The target is a bacterial amidohydrolase-related domain-containing protein.

Target sequence: MSPVPACDWRVTQLPVTVTDQEITRLNEAGVKAVRFNIKRGGSEKLQYLESLAEQVYDLAKWHVELYVDSSELDNLKDRLIKLPAVSIDHLGLSKKGFKTLLWLVERGVKVKATGFGRVDFDVKQALQDVCKANPDALIFGTDRPSTRAPRPYSDDDIRLLIDALGGYAEKVFYDNALSLYQLSKTIDLAQ

Starting minibinder sequence: MRFRIIVRPSEEDLEEVKKNKKVLDIKKPDFEVEVYENPKNGDLILFFKKKDGKHRLLTIKEV

A model of the two together, with the target as the first chain:
């Protein structure tokens, strides 16, 4: 058995016309999620969210990553809780609708602990609230390069996360990503 | 954006990490996190150290 490789992964955008064969090929190449950019656009249309989400999950266990403002979540929540696997970028961006974000988190929706400079609320409290609602929900990332962010990633964001979450930080940096991106089988086989 | 996790880093993995610039070192009672940055490409490496010796590496690649 080969030594344990690094578990590399990427996220992509896909049109609704994507074939099952293309999804399988992308999965073999290390893609592990499909992104919908609801806030800025440039991805597939929101009317196709359910069909594409189910297709990629059934074939490859990918989740959908949503770039969406929490203020929109009241209009989306009934659709989102029916999806097999969903994450929301940047802590949901806005204080408005954050309670709806927490409602979704309690029901299995994941949250990217990213974009701390993009939000209009206290990040430490938000991290604690999400973790309390579901300790499996938070996944760390840096959102680099952050050319459109008011404040780009800073190393102090890592300190803030560790100070906010204490021992749960390991889950946020590692375990929750291993679970969401379905990476545990690769690691188990290499043992 | 691309990510890499090494669940059980070898001594060679750790030696390579230390060639990068350490940008943060956070010590807590039960664990320590060292953060390194590759000065050539900006890759970020989180080295999570635990008392039981079961350390973790996360690399975030800028690609």
């Amino acid at each position: 058995m080969s030594p344990v490789p690094a578990c590399d992964w990427r996220v992509t955008q896909l049109p609704v016309t994507v074939t099952d064969q293309e999804i399988t090929r992308l999965n073999e190449a290390g893609v592990k999620a499909v992104r919908f950019n609801i806030k800025r656009g440039g991805s597939e249309k929101l009317q196709y969210l359910e069909s594409l989400a189910e297709q990629v999950y059934d074939l490859a266990k990918w989740h959908v990553e949503l770039y969406v403002d929490s203020s929109e979540l009241d209009n989306l929540k009934d659709r989102l809780i029916k999806l097999p696997a969903v994450s929301i970028d940047h802590l949901g961006l806005s204080k408005k609708g954050f309670k709806t974000l927490l409602w979704l988190v309690e029901r299995g929706v994941k949250v990217k602990a990213t974009g701390f400079g993009r939000v209009d609320f206290d990040v430490k409290q938000a991290l604690q609230d999400v973790c309390k609602a579901n300790p499996d929900a938070l996944i760390f990332g840096t959102d680099r390069p952050s050319t459109r962010a008011p404040r780009p990633y800073s190393d102090d964001d890592i300190r803030l996360l560790i100070d906010a979450l204490g021992g749960y930080a390991e889950k946020v940096f590692y375990d929750n990503a291993l679970s969401l991106y379905q990476l545990s089988k690769t690691i188990d086989l290499a043992q | 954006m691309r990510f890499r996790i090494i669940v059980r880093p070898s001594e060679e993995d750790l030696e390579e990490v230390k060639k990068n610039k350490k940008v943060l070192d956070i010590k807590k009672p039960d664990f320590e996190v060292e953060v390194y940055e590759n000065p050539k490409n900006g890759d970020l490496i989180l080295f999570f150290k635990k008392k039981d010796g079961k350390h973790r590496l996360l690399t975030i690649k800028e690609v």

All structures and binding effects here are computed rather than measured, so they may be mistaken.

The first candidate, V7M+L58V, is predicted to bind more weakly than the starting design, which remains the reference. The binder's V7, on strand 1, rests against target I187, whereas methionine finds no lasting partner. On strand 5, valine still reaches target Y174, as leucine does. Elsewhere, binder F3 loses its backbone hydrogen bond to target W9, and binder L46 leaves target F140 and I158. These losses may outweigh small gains at the binder's ends, but neither mutation can be blamed individually.

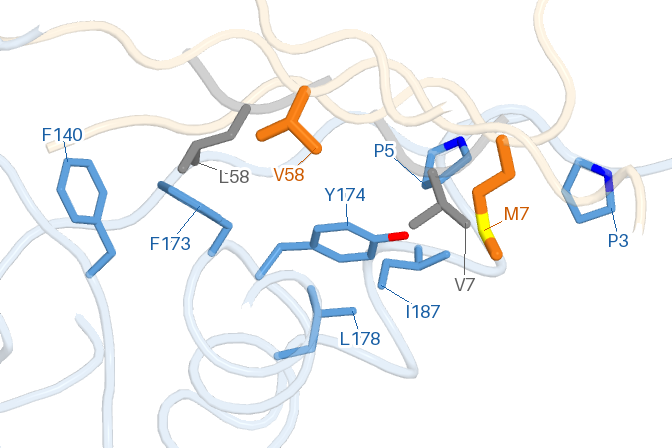
V7M+L58V near target Y174, L178 and I187, with old side chains in gray, new ones in orange and target residues in blue. Throughout, dashed lines are the polar contacts of just the one model drawn; a bond that most other predictions lack is treated as absent in the text.

L24F+F48Y+L58V is strongly disfavored by the calculation. In the reference, binder L24 on strand 2 touches target D155 and I158, while F48 on strand 4 and L58 both meet target Y174. F48 also lies against target E170 and F173. The candidate cannot be placed reliably, so its contacts are unknown. Crowding by the larger side chains at 24 and 48 is one possibility.

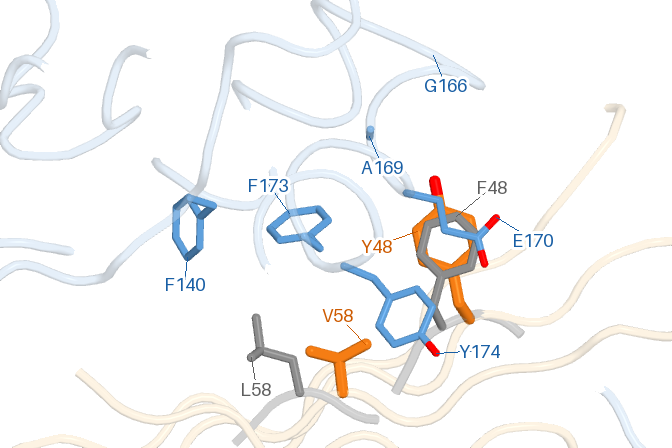
F48Y+L58V beside target E170, F173 and Y174.

With F48E+R56Y, predicted affinity is much lower. Again, no trustworthy binding arrangement emerges. The binder's R56, on strand 5, normally forms salt bridges with target E170 and D175, which tyrosine cannot do. Meanwhile, glutamate replaces a hydrophobic ring right beside target E170. Removing a positive charge and adding a negative one plausibly makes a poor match for this acidic patch.

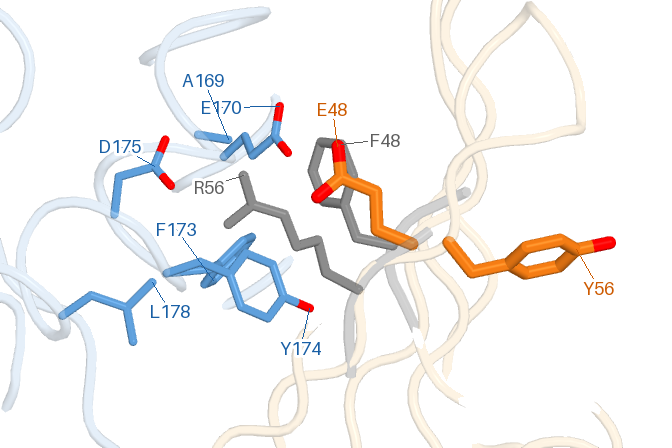
F48E+R56Y overlaid on the earlier design's pose, near target E170, Y174 and D175.

F3Y+R4A+F48V is expected to hurt binding. The binder shifts, and the backbone pairing of strand 1 changes: position 3 now hydrogen-bonds to target C7 instead of W9, while binder I5 loses its bond to C7. The new tyrosine also reaches target A177 and the backbone of F140. Alanine gives up R4's salt bridge to target D8, and the short V48 no longer holds on to the target. The new contacts apparently fail to make up for the old ones.

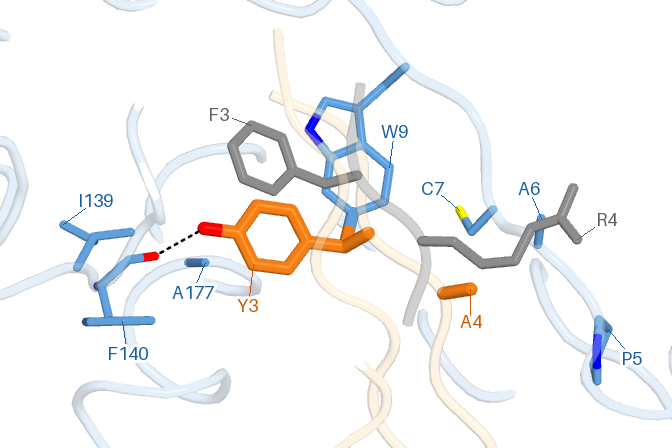
F3Y+R4A among target A6, C7, W9, F140 and A177.

Predicted binding is unchanged by R4E+L24V, and the reference stays. Binder position 4 keeps touching target A6 but loses the salt bridge to D8. Valine at 24 stays with target D155 and trades I158 for R159. Since even a charge reversal is tolerated in this combination, the salt bridge from R4 looks dispensable.

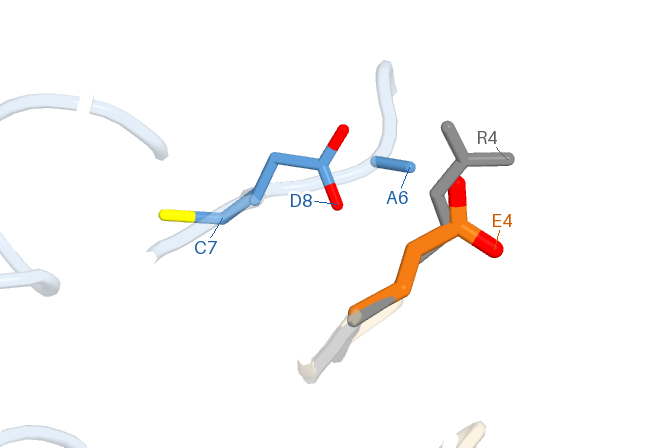
R4E next to target A6, C7 and D8.

F3N+F48M is predicted to bind more tightly and becomes the reference. Binder N3 preserves both the backbone hydrogen bond and the contact with target W9, so neither requires an aromatic ring. M48 stays against target E170 and Y174, lets go of F173, and gains a hydrogen bond between its backbone and Y174. A long, flexible, nonpolar side chain may settle here more easily than a ring, although the two mutations share the credit.

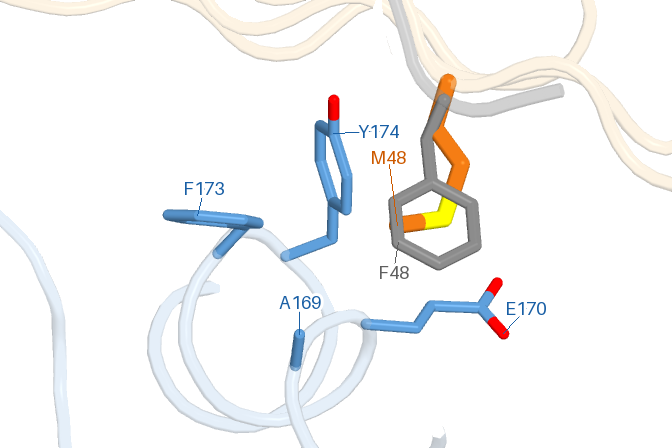
F48M alongside target A169, E170, F173 and Y174.

For I5L+V23I+L58I, predicted binding is sharply reduced. Yet all three binder positions keep their partners. L5 pairs with the backbone of target C7 and touches W9, Y174 and L178, I23 meets target D155, and I58 meets target Y174. The contacts do not explain the loss. Side-chain shape could matter, since leucine and isoleucine branch at different carbons and leucine is generally less inclined to form strands.

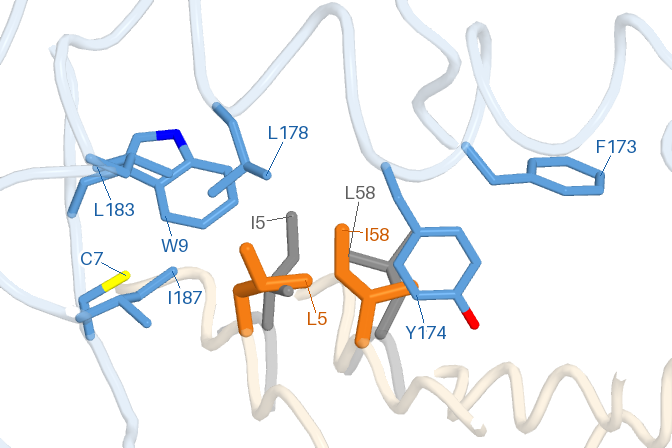
I5L+L58I around target C7, W9, Y174 and L178.

V23T+L46I+R56T leaves predicted affinity about where it was, so it is not carried forward. Binder T23 turns a simple contact with target D155 into a hydrogen bond. I46, on strand 4, keeps leucine's contacts with target F140, I158 and F173 and its backbone bond to Y174. T56 gives up the salt bridges to target E170 and D175 and the contact with Y174. Either those are not essential, or gains such as binder M48 reaching target A169 and F173 offset them.

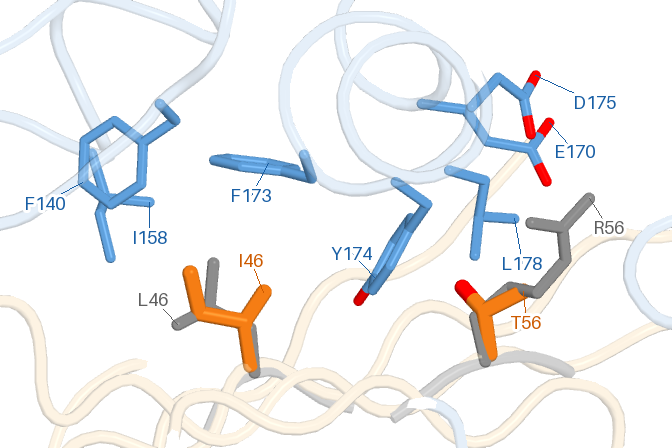
L46I+R56T with target F140, I158, E170, F173, Y174 and D175.

The calculation heavily disfavors R4Y+V35W. Binder R4 normally lies over target A6 and D8, and V35, on strand 3, sits against target I158. The candidate's placement is too uncertain to read new contacts from. Because position 4 has already tolerated losing its salt bridge, added bulk is the likelier problem, perhaps from tryptophan in a space that suits valine.

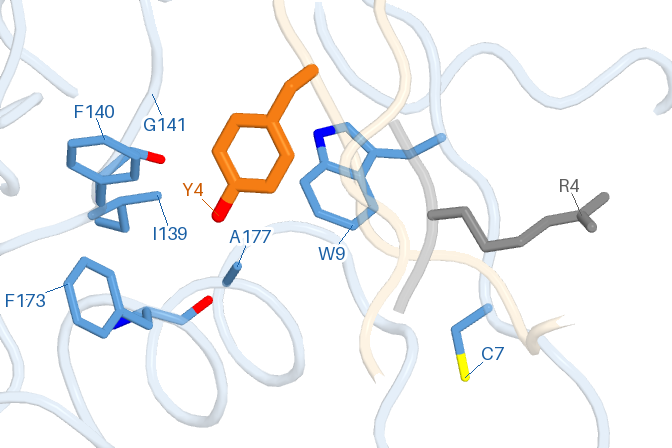
R4Y superimposed on the earlier design's pose, with target C7, W9, F140 and F173.

Predicted affinity is higher with R8N+K28R+V63D, which becomes the reference. Binder positions 8 and 63 are in loops and have little hold on the target before or after. The clearest change is on strand 2, where K28 touches target I162 and forms a salt bridge with D163. Arginine drops that bridge but spans I162 and G166. Its broad, flat end may cover this surface better, though its contribution is not isolated.

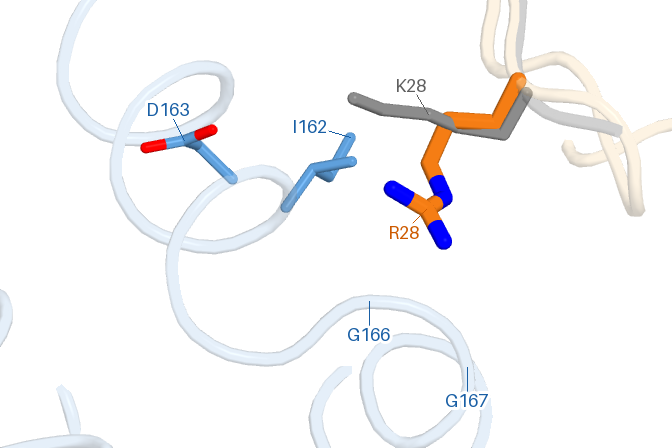
K28R beside target I162, D163 and G166.

F31Y+E62P is favored by the calculation and is carried forward as the reference. On binder strand 3, Y31 keeps phenylalanine's contacts with target I162 and G166, and its hydroxyl adds a hydrogen bond to the G166 backbone. Glycine has no side chain to shield its backbone, making it an accessible partner. In the terminal loop, E62 touches target P145, whereas proline only grazes R144. The added hydrogen bond is an appealing explanation, but stiffening of the loop could also contribute.

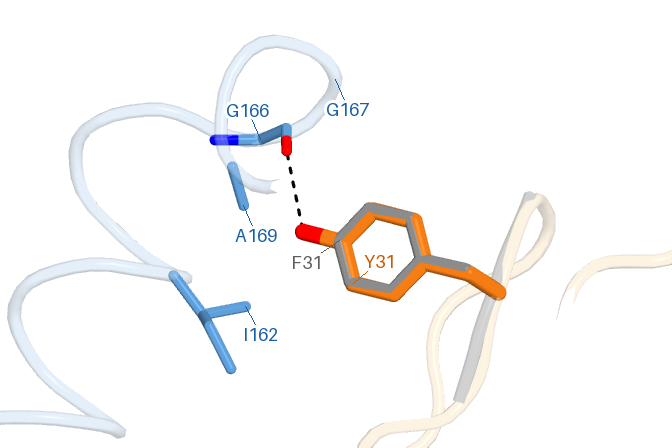
F31Y near target I162, G166 and G167.

R2L+N8M+R28Y makes no appreciable difference to predicted binding, and the reference is retained. Binder L2 loses arginine's salt bridge with target D8 but spreads across D8, W9, R10 and G30. Position 8 remains marginal. Y28 keeps target G166 and leaves I162, and binder E37 loses its salt bridge to target R144. Gains and losses seem to balance, and arginine is evidently not required at 2 or 28.

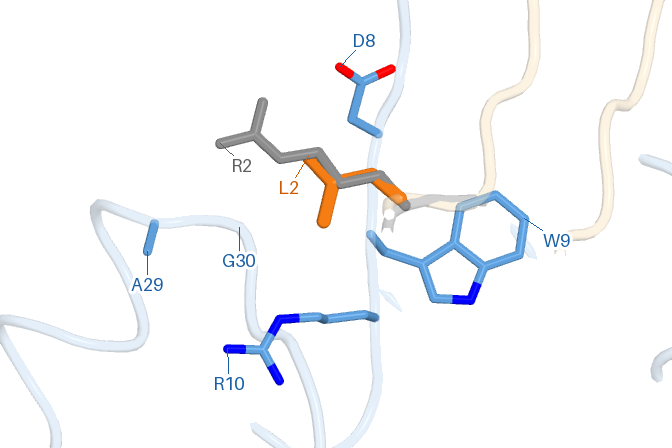
R2L among target D8, W9, R10 and G30.

Predicted affinity also holds steady with M1R+L46I, so neither mutation is kept. The binder's first residue only brushes the target near R10, whether it is methionine or arginine. I46 again reproduces leucine's contacts with target F140, I158, F173 and Y174. With both isoleucine candidates neutral, this hydrophobic site appears to accept either side chain.

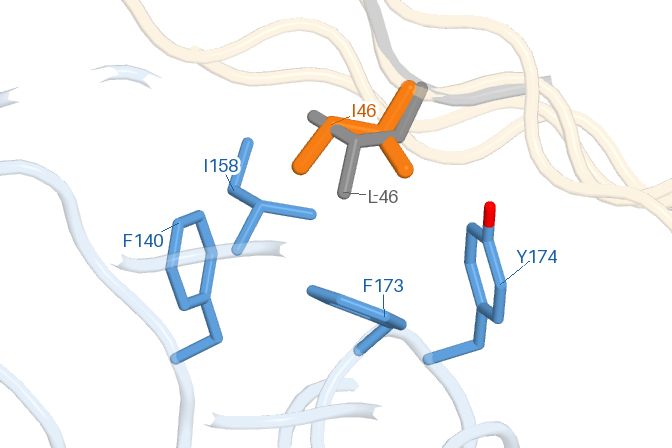
L46I against target F140, I158, F173 and Y174.

I26E+R28Q is predicted to bind far more weakly. In the reference, binder I26 on strand 2 lies across target I158, R159 and I162, with R28 extending the coverage to G166. No dependable pose is found for the candidate. Glutamate could in principle pair with R159, but putting a charge against two isoleucines is probably costly, and glutamine may cover less than arginine.

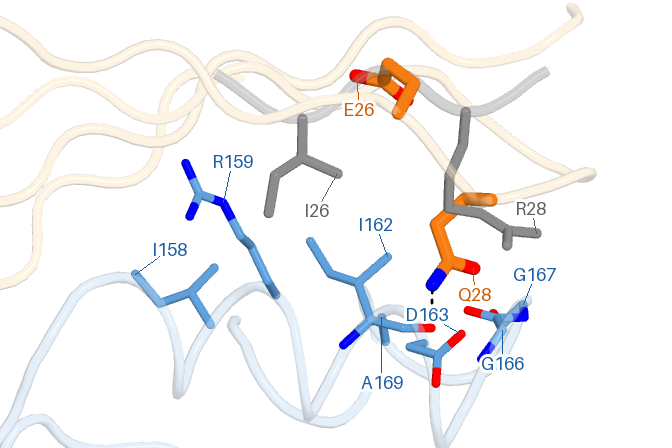
I26E+R28Q near target I158, R159, I162 and G166.

With F47G+L58V, predicted binding is essentially the same, and the reference stands. Binder position 47, on strand 4, has only a glancing contact with target Y174 with or without its ring. V58 maintains leucine's contact with that tyrosine. This suggests that L58V was not the main problem in the two earlier candidates containing it, although the surrounding binder has since changed.

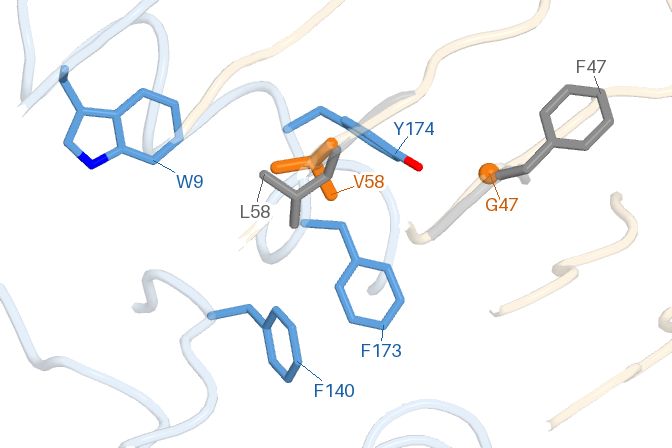
F47G+L58V with target W9, F140, F173 and Y174.

I26T+F47P is expected to hurt binding severely. Binder T26 retains target I162 but no longer reaches I158 or R159. P47 remains peripheral, yet its neighbors lose contacts: L46 leaves target F140, and M48 loses its backbone bond to target Y174. Since glycine was tolerated at 47, the missing ring is an unlikely cause. Proline may distort the strand, threonine may be too small and polar, or both.

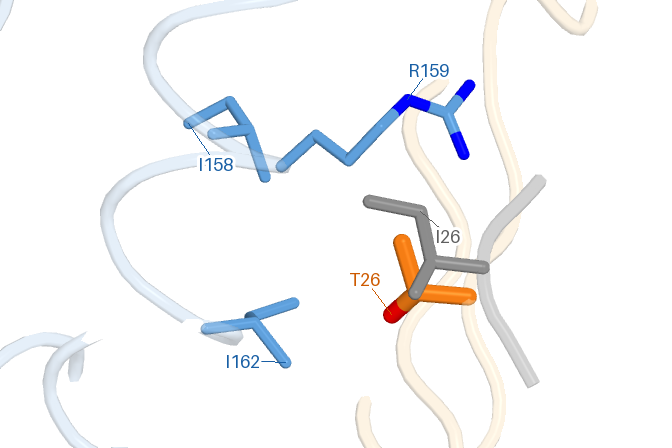
I26T facing target I158, R159 and I162.

The calculation disfavors N3H+R28P. Binder H3 keeps asparagine's backbone bond and contact with target W9, while P28 holds target I162 but loses G166. Binder I26 also leaves target I158, and M48 loses its bond to target Y174. Proline lacks the backbone NH used in sheet hydrogen bonding, so a disturbed strand 2 is plausible, though histidine may play a part.

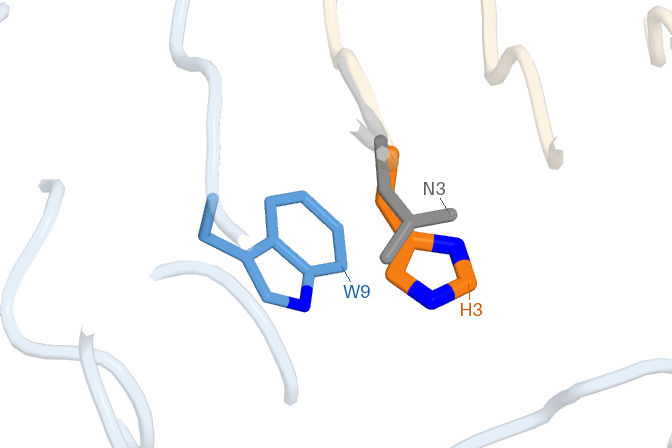
N3H beside target W9.

Predicted affinity falls steeply with N3W+I5E+I26E. The binder moves, and positions 3 and 5 lose their backbone bonds to target W9 and C7. Binder W3 instead lies among target Y174, A177, L178 and L183, partly taking over the site of I5. Binder E5 forms a salt bridge with target K185, and E26 forms one with target R159 while abandoning I158 and I162. These charge pairs appear to be poor substitutes for strand pairing and hydrophobic burial.

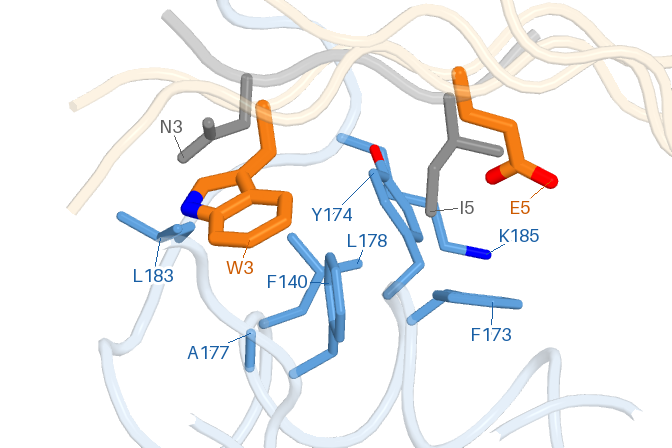
N3W+I5E with the old binder overlaid on the new pose, near target Y174, A177, L178, L183 and K185.

The best design overall is the reference reached with F31Y+E62P, which carries F3N+R8N+K28R+F31Y+F48M+E62P+V63D relative to the start. It is predicted to bind much more tightly than the starting design, and its interface is modelled with confidence.

Final sequence: MRNRIIVNPSEEDLEEVKKNKKVLDIKRPDYEVEVYENPKNGDLILFMKKKDGKHRLLTIKPD

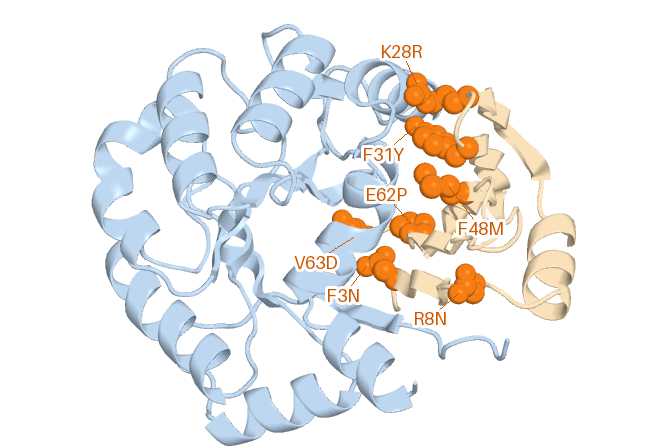
The final complex, with the target in pale blue, the binder in pale orange and side chains that differ from the start as orange spheres.

For this target, the predictions favor a binder whose first strand pairs with the backbone of target C7 and W9. Asparagine suits binder position 3, and isoleucine at 5 fits among target W9, Y174 and L178. Across the sheet, they favor hydrophobic coverage of target I158 and I162 by binder I26, V33 and V35, with R28 and Y31 reaching target G166 and the tyrosine bonding to its backbone. Around target F140, F173 and Y174, they favor leucine or isoleucine at binder position 46, methionine at 48 and leucine or valine at 58.

The salt bridges from binder R2, R4, E37 and R56 look more negotiable, as each can be lost in some combination with little predicted change. The calculations argue against charged or polar replacements at binder positions 5 and 26, glutamate at 48, bulky rings at 24 or 35, and proline within the strands. Even leucine at 5 deserves caution. Because every candidate combines mutations, these preferences are inferences about predicted binding rather than established effects of single residues.